The target was small ribosomal subunit protein bS6, from the Microgenomates group.

Target sequence: MQEYELTLVLAQKTSAAKKKAFLGKFGKLVETLKGKLMKTEDWGELELATRIKKEGGGNFLHFILELEKTDTKKLEDKLRLEDEVIRYLLVKSNK

Starting minibinder sequence: GYTINFVLIPATNVEINVLVIQNDDGRRVRRRAEPAGDPNRYSVTLDSDDPFAMIIEAGDRRFAFLRLEDEPPPTTLTLDFTQ

This is the structural model for those sequences.
Amino acid sequence: MQEYELTLVLAQKTSAAKKKAFLGKFGKLVETLKGKLMKTEDWGELELATRIKKEGGGNFLHFILELEKTDTKKLEDKLRLEDEVIRYLLVKSNK
Amino acid sequence: GYTINFVLIPATNVEINVLVIQNDDGRRVRRRAEPAGDPNRYSVTLDSDDPFAMIIEAGDRRFAFLRLEDEPPPTTLTLDFTQ
């Protein structure tokens, strides 16, 4: 198991209900991958600093999780299928 | 280091602090951006240009940026106060 930090951006138009549903699905996805969700931080709605002025903002979620290195692609593939997720960054924690 | 310039629209005299999450030693890094000559420009220096998530606190506004592995590291980011 390796520790990761995931920063995830939901579309700004995402309702509170959809956000809650996403969090439930995400927790189950981590469990399905035999991972462990260590911490969840809701950073709320943030404006995007942009290279191009066409991106507005989004709802930011931050997770600390444990996952097998070989399952990180599976996690990322599932995130790419979520309509509400517009960007994400998964980085390895070197703890 | 790796330097990112912030361009404020319009020029705004505010304190800019960043929180950076990068794949390095597991620590979150806090930095204050420094004025960079022009009234609308500030800069911050990070340890590396590896992928990162950044929260930018500028006055009473908060901005974010994600540098993804398949994108070039930014040299300039715009903070738009007009909205």

Every structure and binding effect described here was predicted by computation, not measured.

## Mutant 1

After changing binder isoleucine 21 to leucine, alanine 64 to leucine, leucine 66 to glutamate and leucine 77 to proline, predicted affinity was far lower, and the starting design remained the incumbent. No reliable complex emerged. Binder Ala64 had formed backbone hydrogen bonds with target Glu47 and Ala49, while binder Leu66 sat among target Thr7, Val9, Phe60, Arg87, Tyr88 and Leu89. Burying a charge in that largely nonpolar patch was probably costly, though proline could also have disrupted its strand.

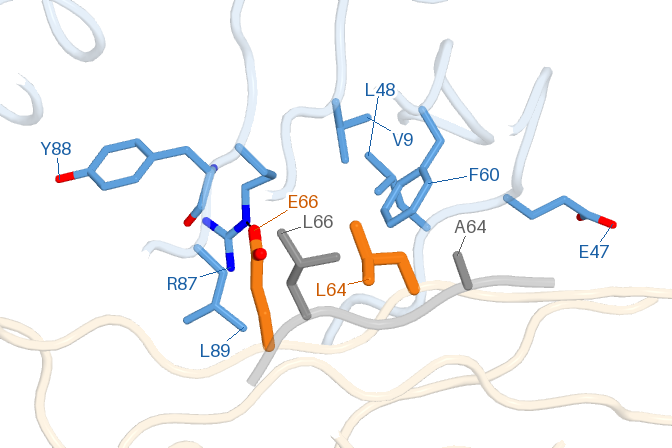
Alanine 64 to leucine and leucine 66 to glutamate (old side chains gray, new orange), with target Val9, Glu47 and Phe60 (blue). The close-ups each come from a single predicted structure, whose polar contacts are dashed; some don't hold up in repeat predictions, and the text doesn't count them.

## Mutant 2

Aspartate 24 to alanine, alanine 53 to lysine, arginine 62 to leucine and leucine 66 to phenylalanine, versus the incumbent: predicted binding favored the incumbent. The mutant could not be placed with confidence. Binder Ala53 and Leu66 had both rested against target Thr7, where larger side chains may not have fitted.

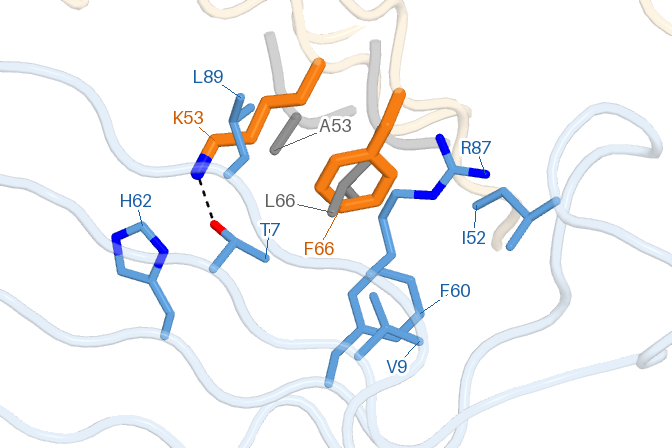
Leucine 66 to phenylalanine and alanine 53 to lysine, with target Thr7, Val9 and Phe60.

## Mutant 3

Introducing asparagine 23 to aspartate and isoleucine 55 to valine raised predicted affinity, and this mutant became the incumbent. In a binder loop, Asp23 kept the contact with target Val91 and added a hydrogen bond to the backbone of target Lys92. The smaller binder Val55 still reached target Trp43. A carboxylate is a good acceptor for a backbone amide, a plausible source of the gain, although neither replacement was tested alone.

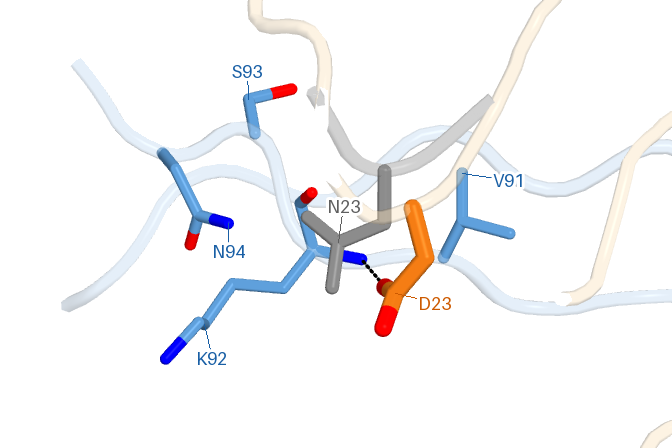
Asparagine 23 to aspartate, with target Val91 and Lys92.

## Mutant 4

After changing leucine 66 to tyrosine and leucine 68 to phenylalanine, computed affinity was far below the incumbent's, with no dependable binding arrangement. Both binder leucines had contacted target Arg87 and Leu89. Neighboring aromatic rings may have crowded that target strand.

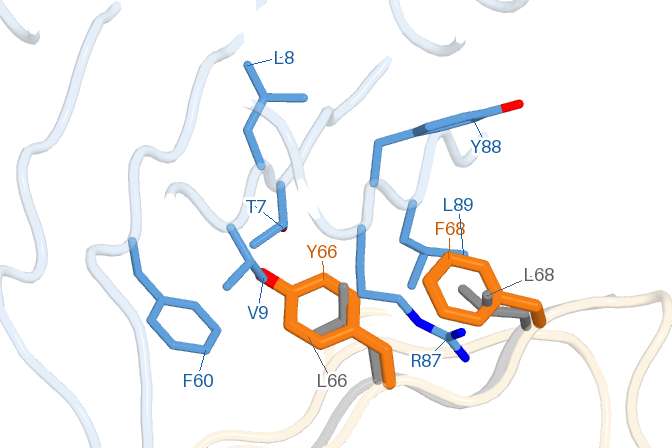
Leucine 66 to tyrosine and leucine 68 to phenylalanine, with target Arg87, Tyr88 and Leu89.

## Mutant 5

Phenylalanine 65 to serine and leucine 77 to tyrosine, versus the incumbent: the predicted advantage went to the mutant, and both were carried forward. Binder Ser65 only grazed target Ala49, which phenylalanine had packed against, while binder Tyr77 met Ala49 as leucine had. These contacts did not explain the gain.

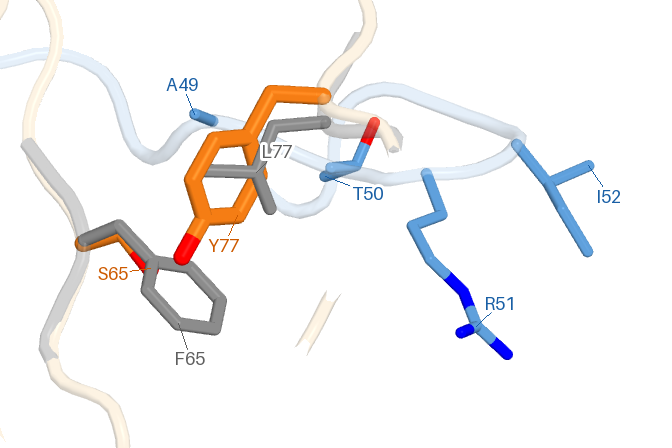
Leucine 77 to tyrosine and phenylalanine 65 to serine, with target Ala49 and Thr50.

## Mutant 6

Introducing phenylalanine 52 to isoleucine and leucine 66 to phenylalanine sharply lowered predicted affinity, so the incumbent stayed. The mutant's placement was uncertain. Binder Phe52 had only brushed target Leu89, whereas binder Leu66 was closely surrounded by the target. The ring at 66 was the likelier cause, though an effect of position 52 on folding remained possible.

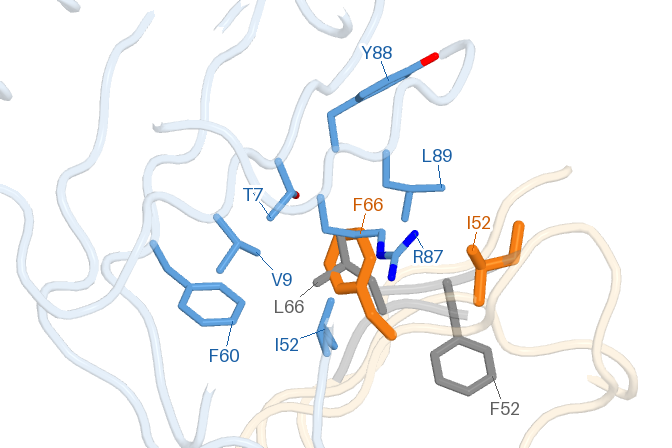
Leucine 66 to phenylalanine and phenylalanine 52 to isoleucine, with target Thr7, Val9 and Leu89.

## Mutant 7

After changing valine 7 to glutamate, valine 55 to isoleucine, serine 65 to isoleucine and tyrosine 77 to leucine, predicted affinity was about the same, and none was kept. Binder position 7 still had no stable target contact, 55 still met target Trp43, and 65 and 77 stayed beside target Ala49. These positions appeared tolerant, unless opposing effects cancelled.

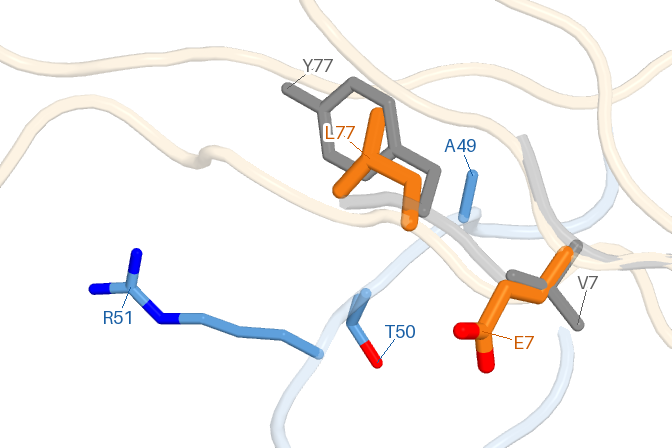
Tyrosine 77 to leucine and valine 7 to glutamate, with target Ala49, Thr50 and Arg51.

## Mutant 8

Arginine 28 to asparagine, arginine 67 to lysine, leucine 68 to isoleucine and tyrosine 77 to phenylalanine, versus the incumbent: the incumbent held the advantage in modelled binding. Binder position 28 lost its salt bridge to target Glu41, position 68 lost target Leu89, and binder Arg62 lost its backbone hydrogen bond with target Glu47. Binder Lys67 remained peripheral, and Phe77 added contact with target Thr50. Which loss mattered, if any, was unclear.

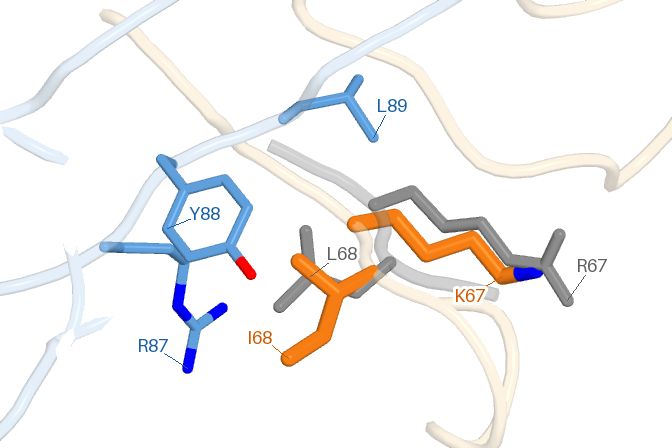
Leucine 68 to isoleucine and arginine 67 to lysine, with target Arg87 and Leu89.

## Mutant 9

Introducing glycine 26 to serine, arginine 30 to glutamate, alanine 64 to glycine and leucine 68 to threonine raised predicted affinity, giving a new incumbent. Binder Gly64 gave up packing against target Leu46 and Phe60 but kept its backbone hydrogen bonds, and binder Val55 now reached Leu46. Removing the methyl group may have let the strands settle differently. Binder Thr68 retained target Arg87 but not Leu89, binder Ser26 skimmed target Asn94, and position 30 had no lasting contact. No single replacement could be credited.

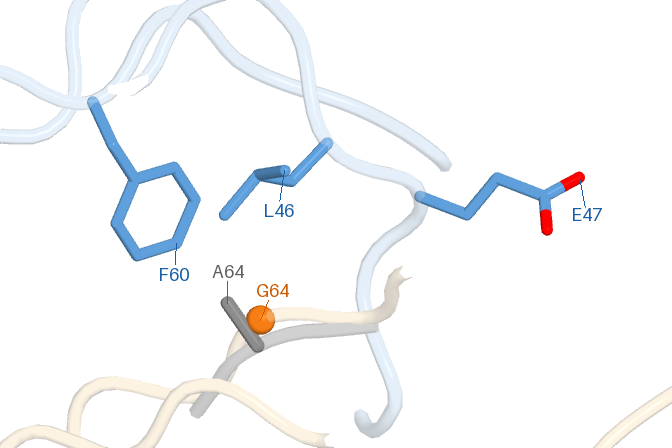
Alanine 64 to glycine, with target Leu46, Glu47 and Phe60.

## Mutant 10

After changing threonine 12 to glycine, isoleucine 21 to leucine, arginine 28 to threonine and leucine 79 to isoleucine, expected affinity was far below the incumbent's. Binder Ile21 had lain against target Trp43 and His62, but leucine met target Glu5 and Val91 instead, suggesting that isoleucine's branching better suited the aromatic surface. Binder Thr28 also lost the salt bridge to target Glu41. Positions 12 and 79 had little or no target contact to lose.

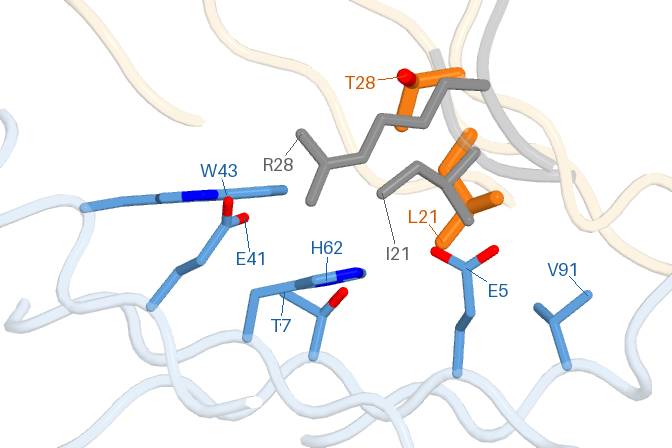
Isoleucine 21 to leucine and arginine 28 to threonine, with target Glu41, Trp43 and His62.

## Mutant 11

Valine 55 to phenylalanine and leucine 66 to tyrosine, versus the incumbent: predicted binding strongly favored the incumbent. No credible complex was found. Binder Val55 had fitted against target Trp43 and Leu46, and binder Leu66 against the patch around target Val9. Rings probably overfilled one or both sites.

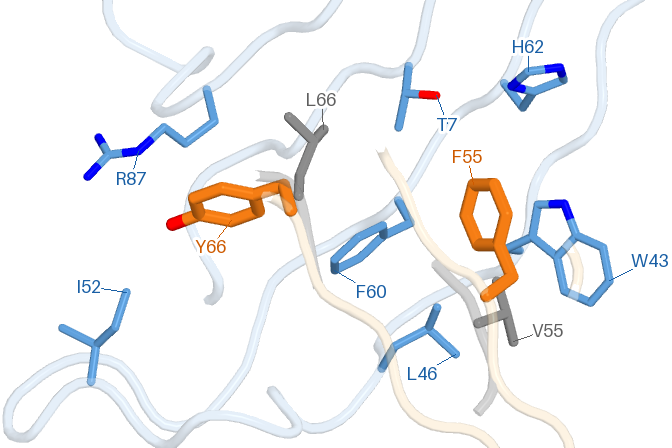
Leucine 66 to tyrosine and valine 55 to phenylalanine, with target Thr7, Trp43 and Leu46.

## Mutant 12

Introducing proline 10 to glycine, threonine 12 to arginine, arginine 28 to asparagine and glutamate 57 to arginine raised computed affinity, and all were carried forward. None of the new residues touched the target consistently, and the salt bridge to target Glu41 disappeared. Elsewhere, binder Leu19 gained packing against target Trp43, binder Asp23 regained its hydrogen bond to target Lys92, and binder Asp24 paired with the same residue backbone to backbone. The benefit was presumably indirect, perhaps through binder shape or a better charge match to the target's glutamates.

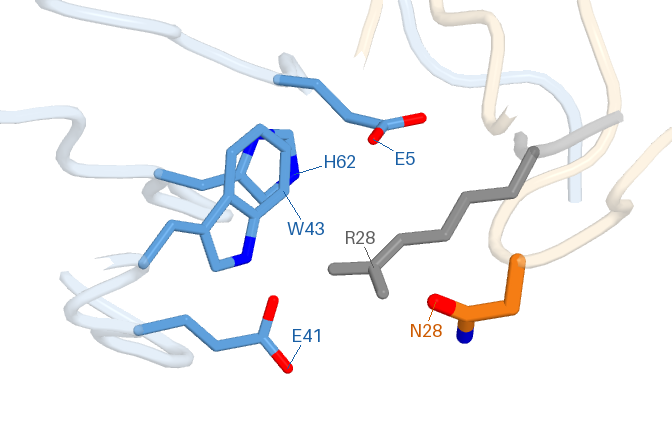
Arginine 28 to asparagine, with target Glu5, Glu41 and Trp43.

## Mutant 13

After changing phenylalanine 52 to serine, arginine 61 to tyrosine, phenylalanine 63 to leucine and arginine 67 to valine, predicted affinity was far lower than the incumbent's, and the binding mode was unresolved. Binder Arg61 had formed a salt bridge with target Glu47, against which binder Phe63 also packed. Tyrosine could not supply that charge. Binder positions 52 and 67 had hardly touched the target, although serine at 52 might have weakened the fold.

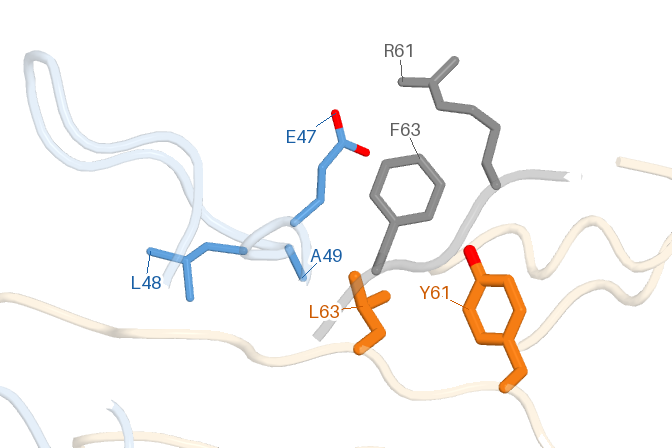
Phenylalanine 63 to leucine and arginine 61 to tyrosine, with target Glu47, Leu48 and Ala49.

## Mutant 14

Isoleucine 56 to asparagine and tyrosine 77 to histidine, versus the incumbent: the incumbent kept a large predicted advantage. The mutant had no trustworthy placement. Binder Tyr77 had rested on target Ala49, which binder Ile56 scarcely reached. Such modest contacts explained little, and more polar residues may instead have destabilized the binder's own strands.

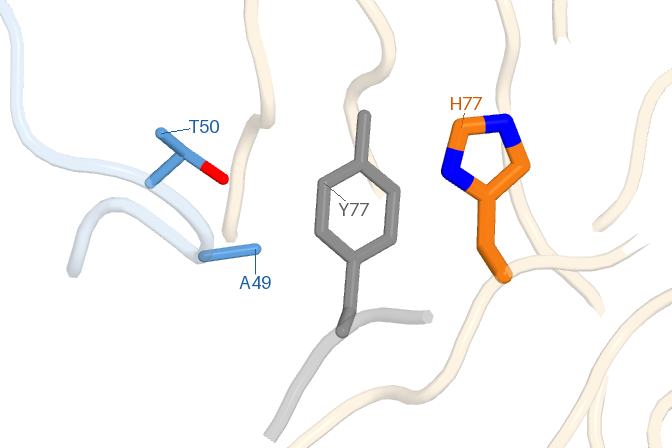
Tyrosine 77 to histidine, laid onto the incumbent's pose, with target Ala49 and Thr50.

## Mutant 15

Introducing aspartate 23 to arginine, serine 26 to glycine, glycine 64 to alanine and threonine 68 to lysine greatly lowered predicted affinity, and the incumbent stood. Binder Ala64 recovered packing with target Leu46 and Phe60, and binder Arg62 traded its hydrogen bond to target Trp43 for backbone pairing with target Glu47. However, binder positions 23 and 24 lost their bonds to target Lys92, and binder Leu19 left target Trp43. Binder Gly26 made only glancing contacts, and Lys68 still met target Arg87. Arginine could not replace aspartate as an acceptor, which may have released the loop.

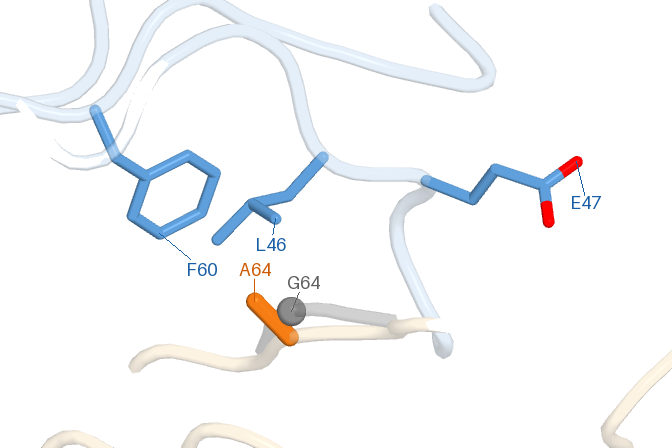
Glycine 64 to alanine, with target Leu46, Glu47 and Phe60.

## Mutant 16

After changing arginine 62 to aspartate, glycine 64 to leucine, leucine 66 to lysine and tyrosine 77 to leucine, modelled affinity was far lower, and none was kept. No convincing complex formed. Lysine brought charge to the binder's nonpolar anchor at 66, leucine added bulk where the backbones paired at 64, and aspartate at 62 may have been repelled by nearby target glutamates. Leucine at 77 had been tolerated earlier.

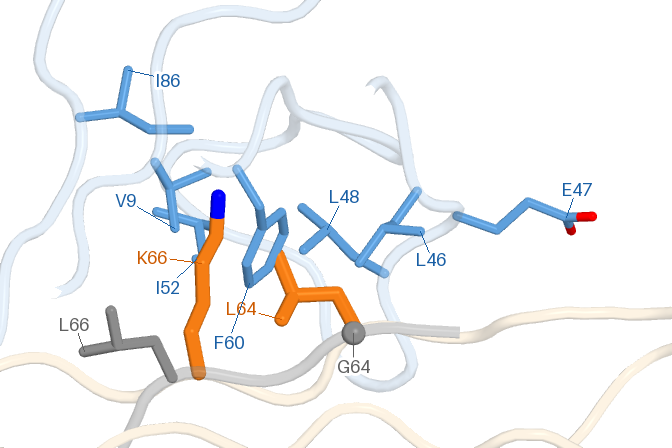
Leucine 66 to lysine and glycine 64 to leucine, laid onto the incumbent's pose, with target Val9, Leu46 and Phe60.

## Mutant 17

Phenylalanine 63 to tryptophan and leucine 66 to aspartate, versus the incumbent: predicted binding favored the incumbent by a wide margin. The mutant's position on the target was unsettled. A short, charged side chain was probably a poor substitute for leucine against target Val9 and Leu89, although the larger ring beside target Glu47 could have contributed.

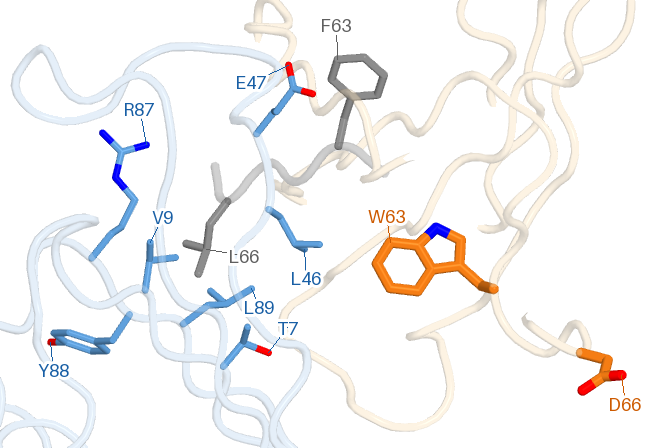
Leucine 66 to aspartate and phenylalanine 63 to tryptophan, laid onto the incumbent's pose, with target Val9, Glu47 and Leu89.

## The final design

Mutant 12 was best overall, carrying the replacements from mutants 3, 5 and 9 as well as its own. Its predicted binding was far better than the starting design's, and its interface was modelled with confidence.

Final sequence: GYTINFVLIGARNVEINVLVIQDDDSRNVERRAEPAGDPNRYSVTLDSDDPFAMVIRAGDRRFGSLRTEDEPPPTTYTLDFTQ

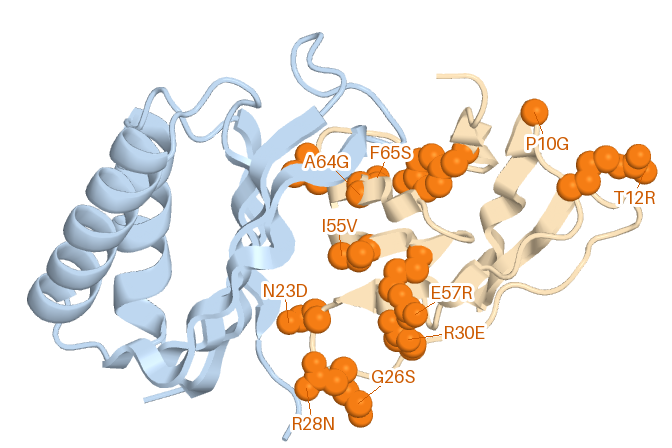
The final complex, with the target pale blue, the binder pale orange and side chains that differ from the start as orange spheres.

## What the predictions favored

The predictions favored leucine at binder position 66, against target Thr7, Val9 and Arg87 through Leu89. Every mutant with an aromatic or charged residue there fared worse, though each carried other replacements. Nearby, they favored a small residue at binder 64, glycine in the best design, for backbone pairing with target Glu47 and Ala49. The best design also retained salt bridges from binder Arg61 to target Glu47 and binder Glu71 to target Arg87, and had another from binder Arg27 to target Glu3.

Around target Trp43, the preferred binder side chains were aliphatic: Leu19, Ile21 and valine or isoleucine at 55. At target Lys92, the favored design used binder Asp23's side chain and Asp24's backbone for hydrogen bonding. The salt bridge from binder position 28 appeared dispensable, as did large nonpolar side chains at 65 and 68.

With less certainty, the predictions argued against bulk at binder 53, 55 or 64, leucine at 21, arginine at 23, loss of the positive charge at 61, and polar replacements at 52 or 56.